A phenylalanine on one of the target's helices marked the site, with a lysine beside it and a pair of strands and their connecting loop nearby. The target was an HTH hxlR-type domain-containing protein from Hymenobacter, and the binder was a helical miniprotein of 72 residues. Every verdict on binding, like every structure, was computed rather than measured.

Target sequence: MQQPYPRPTSAQECTGAMRSVRDALDLLGGKWKLPIIVGLIDGPKRFKQLQRDVTGITAKMLSKELKELEVNGLLTRHVEADTAPVAVTYTMAPYGENLFPVIEALRMWGQLHRTHIMHPSVADESESVLQLAPEQPSASEEVKQAG

Starting binder: SRFQRLARRLLRRHPDRIDETMAQLILSEVADLDDPDEIRRVFREFLDDDGPEVERMADEVIEALRELRREQ

Predicted structure:
């Protein structure tokens, strides 16, 4: 692959690219799915192992997220009924491995962005180069308590 | 297995509170626990609910586990 990030060159390509990005975000855009997938990179995990790896997730939320990931073919769930006690493990499905480059790109950009925030330009007020770099972190509204 | 039967019993008695995936997860976490309070805590955590139906579900499993252990 000669370029890792080809740029759209037409209005039709831009529209298609945005639809593809939206499809990805519709699946992966929540708080928990990418961290869960990261927890499976180095091998199969039991539920409590994943819960510990994904700091702050509740058992109910983890179960919900794992079911959605399984339905979308990103992981498989194994129930070992012949063991006592019954063991339930989760494993990255082959299709889910296609997310490794995506996760790496997010990691790299996040690291770059963190460095940008920690080392603003020497003239951060007098020489702002690009306005599209938002003034993060802005106070984002917490999810209001849902009933 | 006996755990599979217990999981299906939970599903039949509490269809609005639990599905098969959750029943299997909870049973896999509590099978080694002896303390009823720990078992109840697992039910509350996994179902995110401490209401009377969740407590009944835990009590059903506590009793089932006691019977299984007495047969050992």

At the start, binder Leu25 and Phe46 both lay against that phenylalanine, target Phe47, while binder Phe3, Gln4, Ala31 and Asp32 met the target loop running from Ala81 to Val86. Each mutant was made from, and compared with, the parent sequence, meaning the best design up to then.

## Mutant 1

Phe3Tyr with Asp48Glu was predicted to improve binding. In helix 1, the tyrosine kept the phenylalanine's contact with target Val86 and added Ala84. Loop residue 48 still rested on target Lys60 and now hydrogen-bonded to Thr58, probably because glutamate reaches one carbon farther. Both swaps were kept.

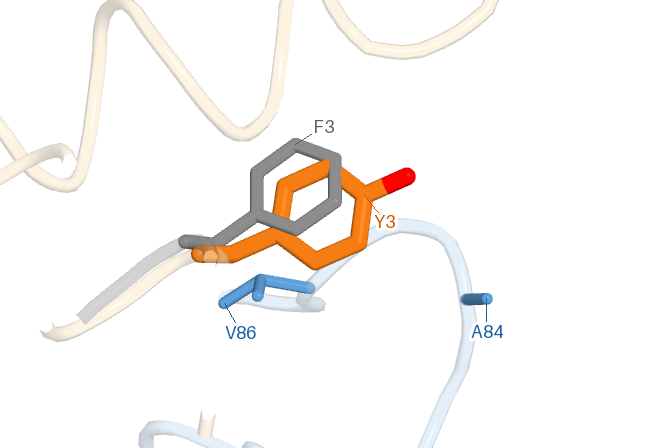
Phe3Tyr beside target Ala84 and Val86, with the old side chain gray, the new one orange and target residues blue. Each close-up shows one of several predicted models, with close polar atoms joined by dashes; the text counts only contacts that most of the models share.

## Mutant 2

Ala31Ser was expected to help, and it joined the parent sequence. This loop alanine had leaned on target Pro85, whereas serine hydrogen-bonded to the backbone of target Val86. A small hydroxyl group seemed well suited to the exposed main chain there. Binder Leu25 also gained contact with target Ser63.

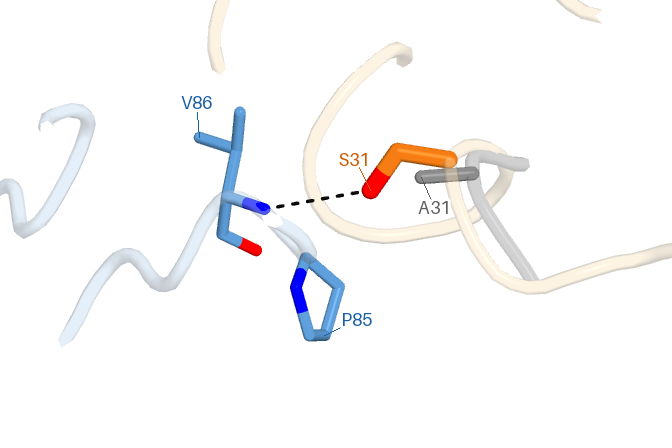
Ala31Ser with target Pro85 and Val86.

## Mutant 3

Together, Tyr3Met, Gln24Tyr and Ser28Ile were predicted to impair binding severely, and were dropped. Tyr3 had covered target Ala84 and Val86. In helix 2, Gln24 had hydrogen-bonded to target Arg77, and Ser28 had sat against target Val86, Ala87 and Val88. Isoleucine may have crowded that spot, but no reliable complex emerged to show it.

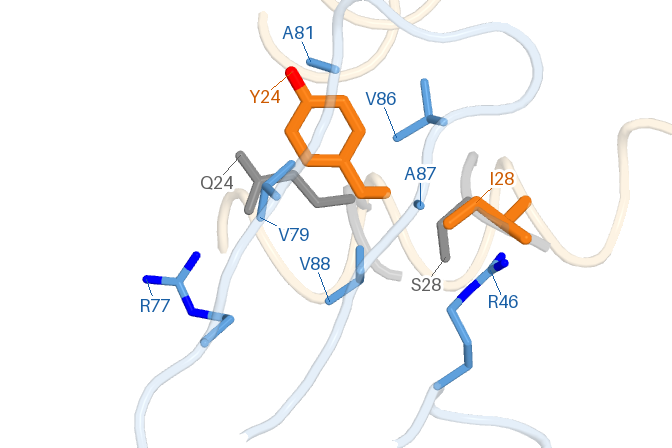
Gln24Tyr and Ser28Ile near target Arg77, Val79, Val86 and Val88.

## Mutant 4

The reversal Glu48Asp was expected to hurt. Aspartate still touched target Lys60 but lost the hydrogen bond to Thr58, and binder Leu25 parted from target Ser63. Made alone, this swap suggested that glutamate's extra length mattered, and Glu48 stayed.

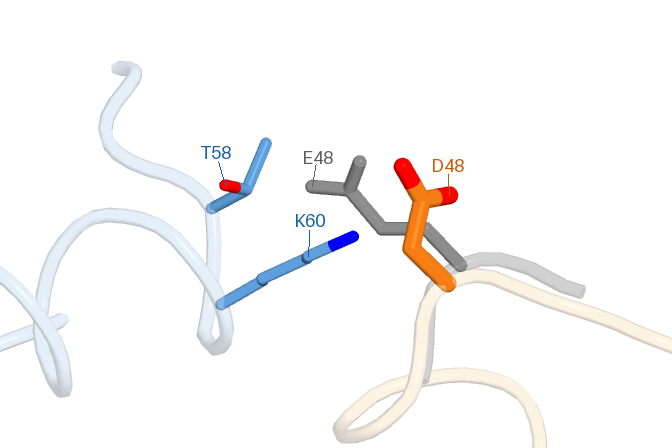
Glu48Asp with target Thr58 and Lys60.

## Mutant 5

Glu29Arg, in helix 2, was predicted to impair binding sharply. The glutamate had lain against target Lys48, and the mutant could not be placed with confidence. A positive charge facing that lysine plausibly caused repulsion, though arginine's bulk may also have counted. The parent sequence stood.

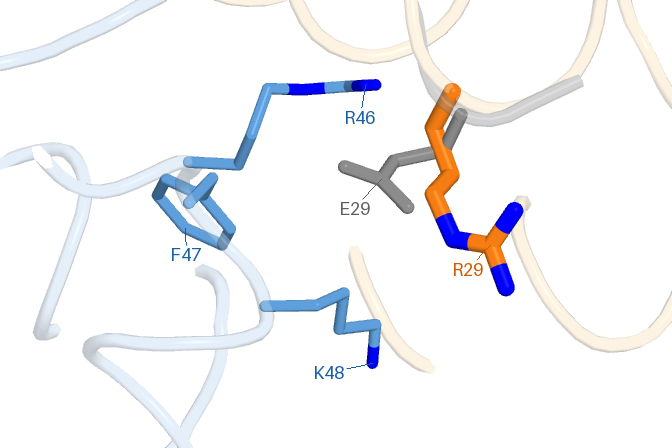
Glu29Arg laid onto the parent's pose, near target Arg46, Phe47 and Lys48.

## Mutant 6

Thr21Tyr, Phe46Glu and Leu47Trp were expected to hurt badly as a set, and none was retained. Thr21 in helix 2 had grazed target Ser63, Lys67 and Arg77. In helix 3, Phe46 had pressed against target Phe47, Lys48 and Ala59, while Leu47 had brushed target Lys60. Replacing a packed ring with a charge was one likely cost, but no dependable model was available to check.

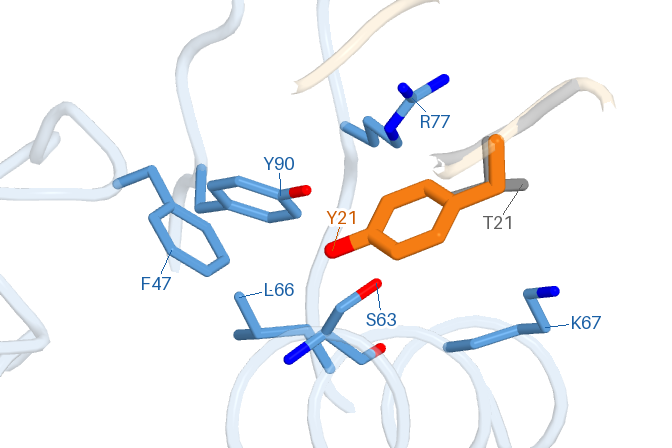
Thr21Tyr laid onto the parent's pose, among target Phe47, Ser63, Leu66, Lys67, Arg77 and Tyr90.

## Mutant 7

Pairing Thr21Tyr with Glu45Trp was predicted to impair binding greatly, leaving the docking uncertain. Glu45 in helix 3 had formed a salt bridge with target Lys48 and touched Ala59. Tryptophan could not supply that charge, and tyrosine may have been too large for the threonine's place. Either could have been responsible, and both were discarded.

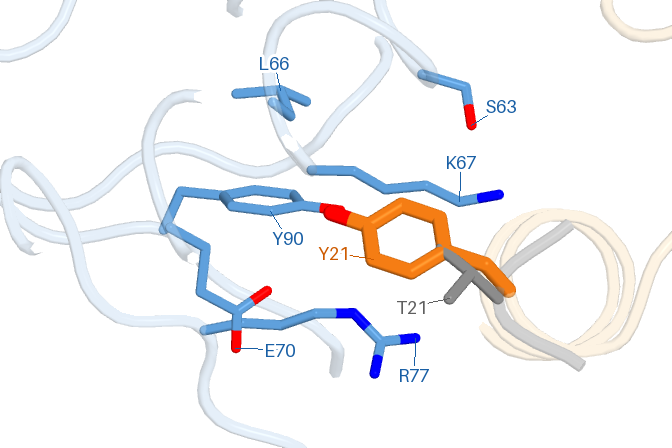
Thr21Tyr near target Ser63, Leu66, Lys67, Glu70, Arg77 and Tyr90.

## Mutant 8

The combination of Glu20Phe, Leu25Tyr and Ser31Gly was expected to hurt heavily and was set aside. Glu20 in helix 2 had no lasting partner, but Leu25 had nestled among target Phe47, Ser63, Val88 and Tyr90. With no credible complex, the reasons were inferred: tyrosine may have overfilled that hollow, and glycine lacked serine's hydroxyl for the backbone of target Val86.

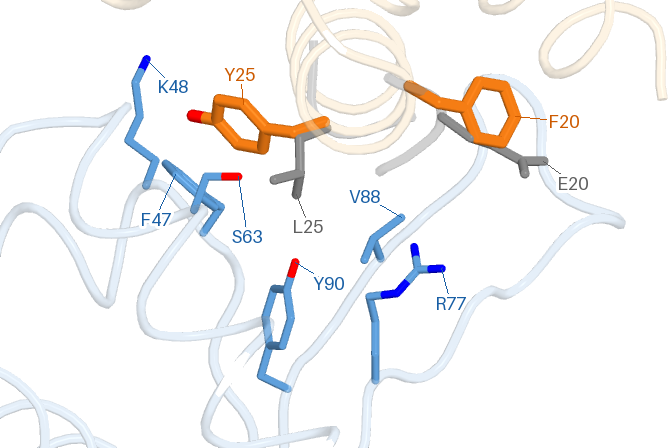
Leu25Tyr and Glu20Phe with target Phe47, Ser63, Arg77, Val88 and Tyr90.

## Mutant 9

Thr21Val, Val42Ala and Glu48Asp were predicted to impair binding by a wide margin, so the parent sequence remained. Thr21 had only skimmed the target, and Val42 in helix 3 had made no consistent contact. Shortening Glu48 had already cost the bond to target Thr58, and trimming Val42 perhaps loosened the binder's own fold. The mutant's placement was too uncertain to say more.

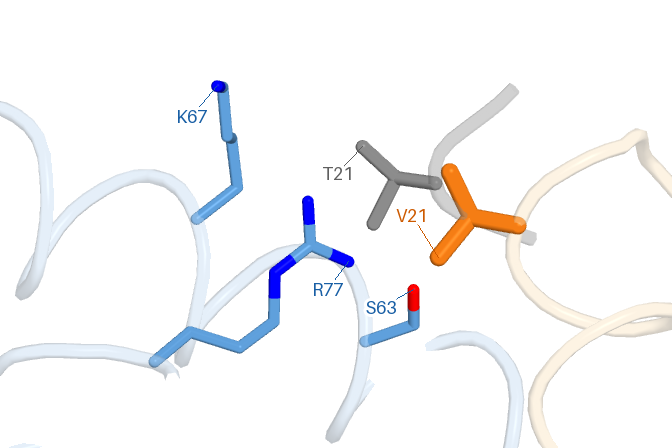
Thr21Val beside target Ser63, Lys67 and Arg77.

## Mutant 10

With Gln4Leu, Ser28Ala and Leu33Lys, binding was predicted to improve, and all three were carried forward. Gln4 in helix 1 had by then no stable contact, whereas leucine settled on target Ala81. Ala28 kept target Val86 but gave up Ala87 and Val88, and loop residue 33 stayed off the interface. Nonpolar side chains may have suited this nonpolar stretch, though no swap was tested alone.

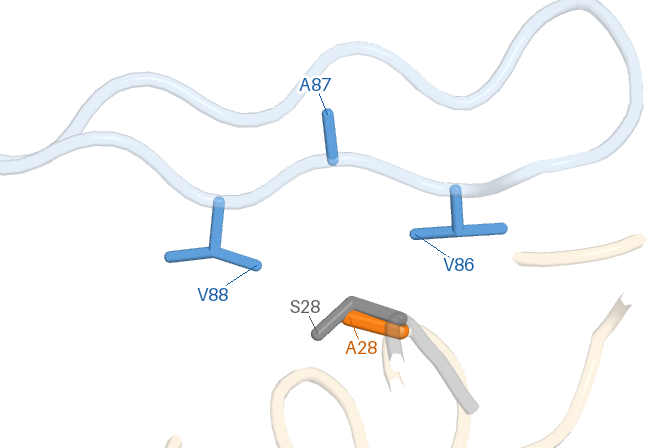
Ser28Ala with target Val86, Ala87 and Val88.

## Mutant 11

On its own, Phe46Asn was expected to hurt severely. The ring had covered target Phe47 and Ala59, and without it no convincing complex formed. A small polar amide was presumably a poor match for that hydrophobic patch. Phe46 was retained.

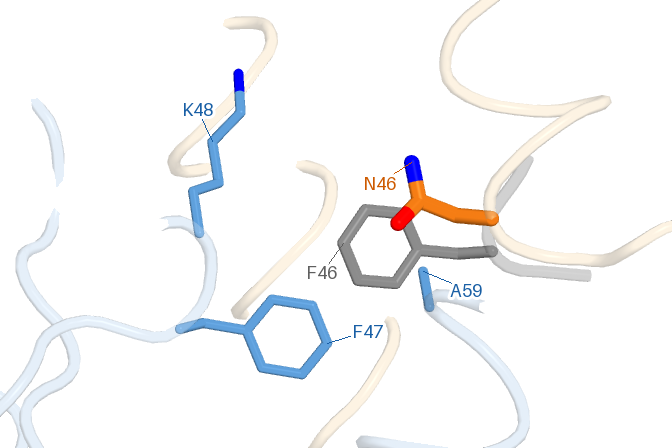
Phe46Asn near target Phe47, Lys48 and Ala59.

## Mutant 12

Met22Thr plus Phe46Lys was predicted to impair binding drastically and was not adopted. Met22 in helix 2 had touched target Ser63, and the new contacts could not be reliably modelled. Losing the ring from target Phe47 and Ala59 again seemed a likely cause, although the methionine's share was unknown.

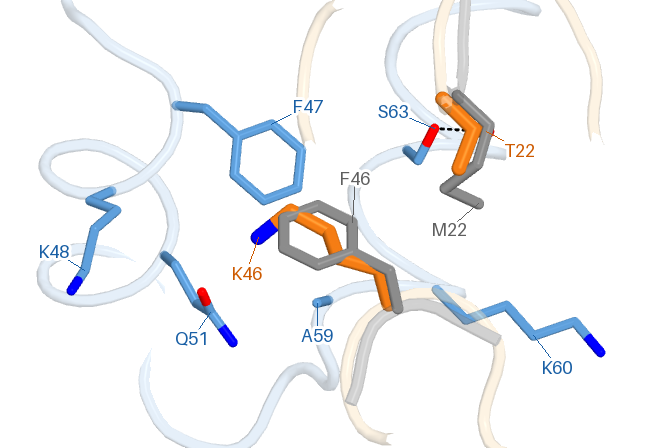
Phe46Lys and Met22Thr among target Phe47, Lys48, Ala59, Lys60 and Ser63.

## Mutant 13

Gln24Leu and Arg66Glu were expected to help, and both entered the parent sequence. Leucine gave up glutamine's hydrogen bond to target Arg77 and only brushed Arg77, Val79, Val86 and Val88. Binder Glu20 now formed a salt bridge with that arginine, possibly a favorable exchange of partners, while Leu25 lost target Tyr90. Residue 66 in helix 4 had no regular contact before or after, though its new negative charge may have suited this basic site.

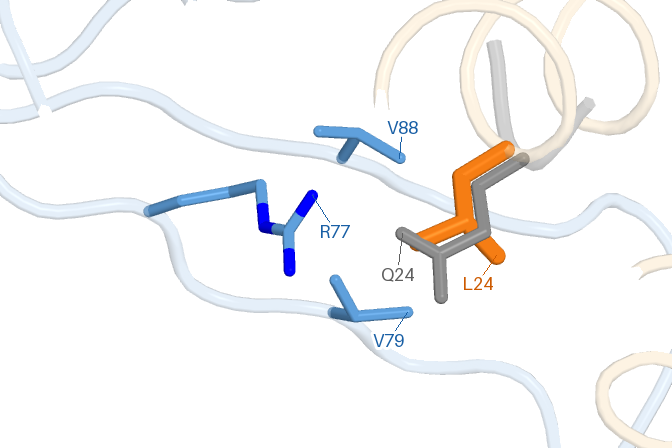
Gln24Leu with target Arg77, Val79 and Val88.

## Mutant 14

Leu4Gln with Thr21Ala was predicted to impair binding, and neither was kept. Residue 4 slipped to a glancing contact with target Ala81, and residue 21 left target Lys67, merely grazing Arg77. Binder Glu20 lost its salt bridge. New contacts from Leu25 to target Tyr90 and from Phe46 to target Lys48 apparently did not compensate.

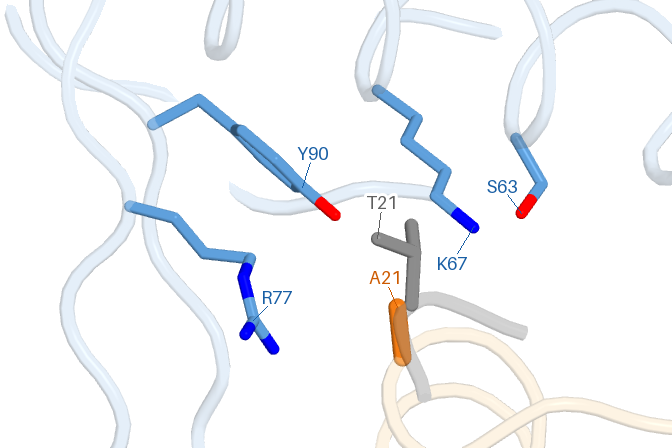
Thr21Ala near target Ser63, Lys67, Arg77 and Tyr90.

## Mutant 15

Tyr3Phe and Glu29Asp were expected to hurt greatly and were dropped. Phenylalanine kept target Ala81, Thr83, Ala84 and Val86 but lost Asp82. Asp29 formed a salt bridge with target Lys48, where glutamate had simply rested. Binder Thr21 shifted from target Lys67 to Arg77, and Glu20 lost its bridge to that arginine. These mixed changes did not readily explain so large an effect.

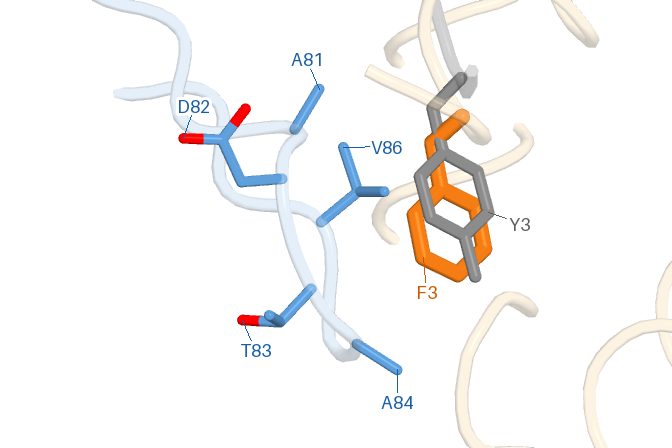
Tyr3Phe against target Ala81, Asp82, Thr83, Ala84 and Val86.

## Mutant 16

Ser1Ala, Ala28Val and Phe46Tyr were predicted to impair binding strongly, leaving the parent sequence unchanged. At the binder's N-terminus, Ser1 had hydrogen-bonded to the backbone of target Ala81. Ala28 had met target Val86, and Phe46 had covered target Phe47, Ala59 and Ser63. The lost hydroxyl or the added bulk at either packed position could have mattered, but no trustworthy structure resulted.

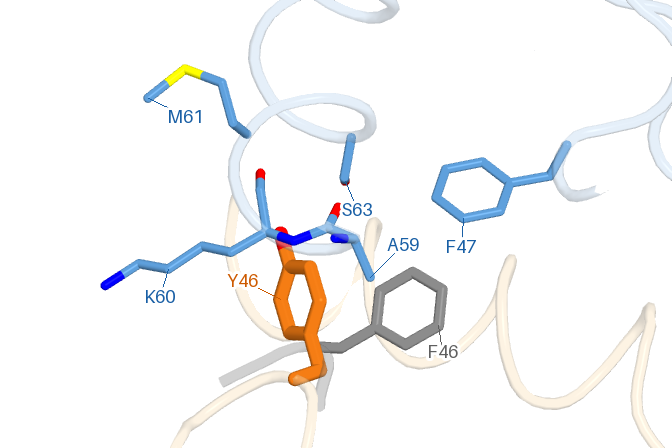
Phe46Tyr laid onto the parent's pose, near target Phe47, Ala59, Lys60, Met61 and Ser63.

## The final design

Mutant 13 was the best overall, with a confidently modelled interface and far better predicted binding than the start. It carried Phe3Tyr, Gln4Leu, Gln24Leu, Ser28Ala, Ala31Ser, Leu33Lys, Asp48Glu and Arg66Glu.

Final binder: SRYLRLARRLLRRHPDRIDETMALLILAEVSDKDDPDEIRRVFREFLEDDGPEVERMADEVIEALEELRREQ

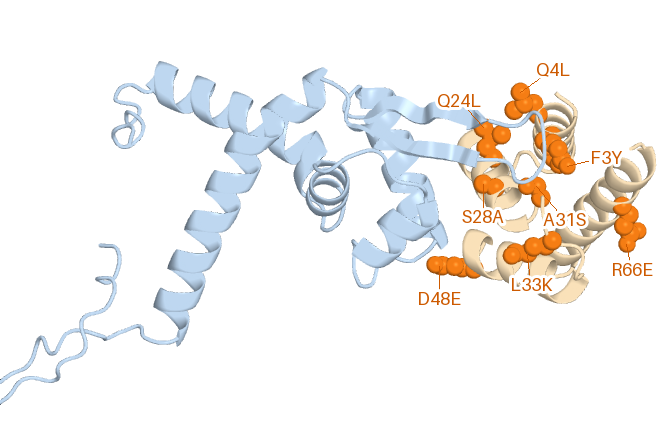
The final complex, with the target pale blue, the binder pale orange and side chains that differ from the start as orange spheres.

## What the predictions favored

The predictions favored a hydrophobic center, with binder Leu25 and Phe46 against target Phe47. Along the target's loop and strands they favored tyrosine at binder position 3, leucines at 4 and 24, a small residue at 28 and a hydrogen-bonding serine at 31. Around the edge, binder Asp19, Glu20, Glu29 and Glu48 offered acidic side chains to target Lys67, Arg77, Lys48 and Lys60 respectively, with Glu48 long enough to reach target Thr58.

Single swaps gave the clearest evidence, supporting Ser31 and arguing against arginine at 29, asparagine at 46 and aspartate at 48. Less certainly, because the swaps came in groups, the predictions also favored avoiding other replacements of Phe46, changes to Tyr3 or Thr21, and larger side chains at 25 and 28.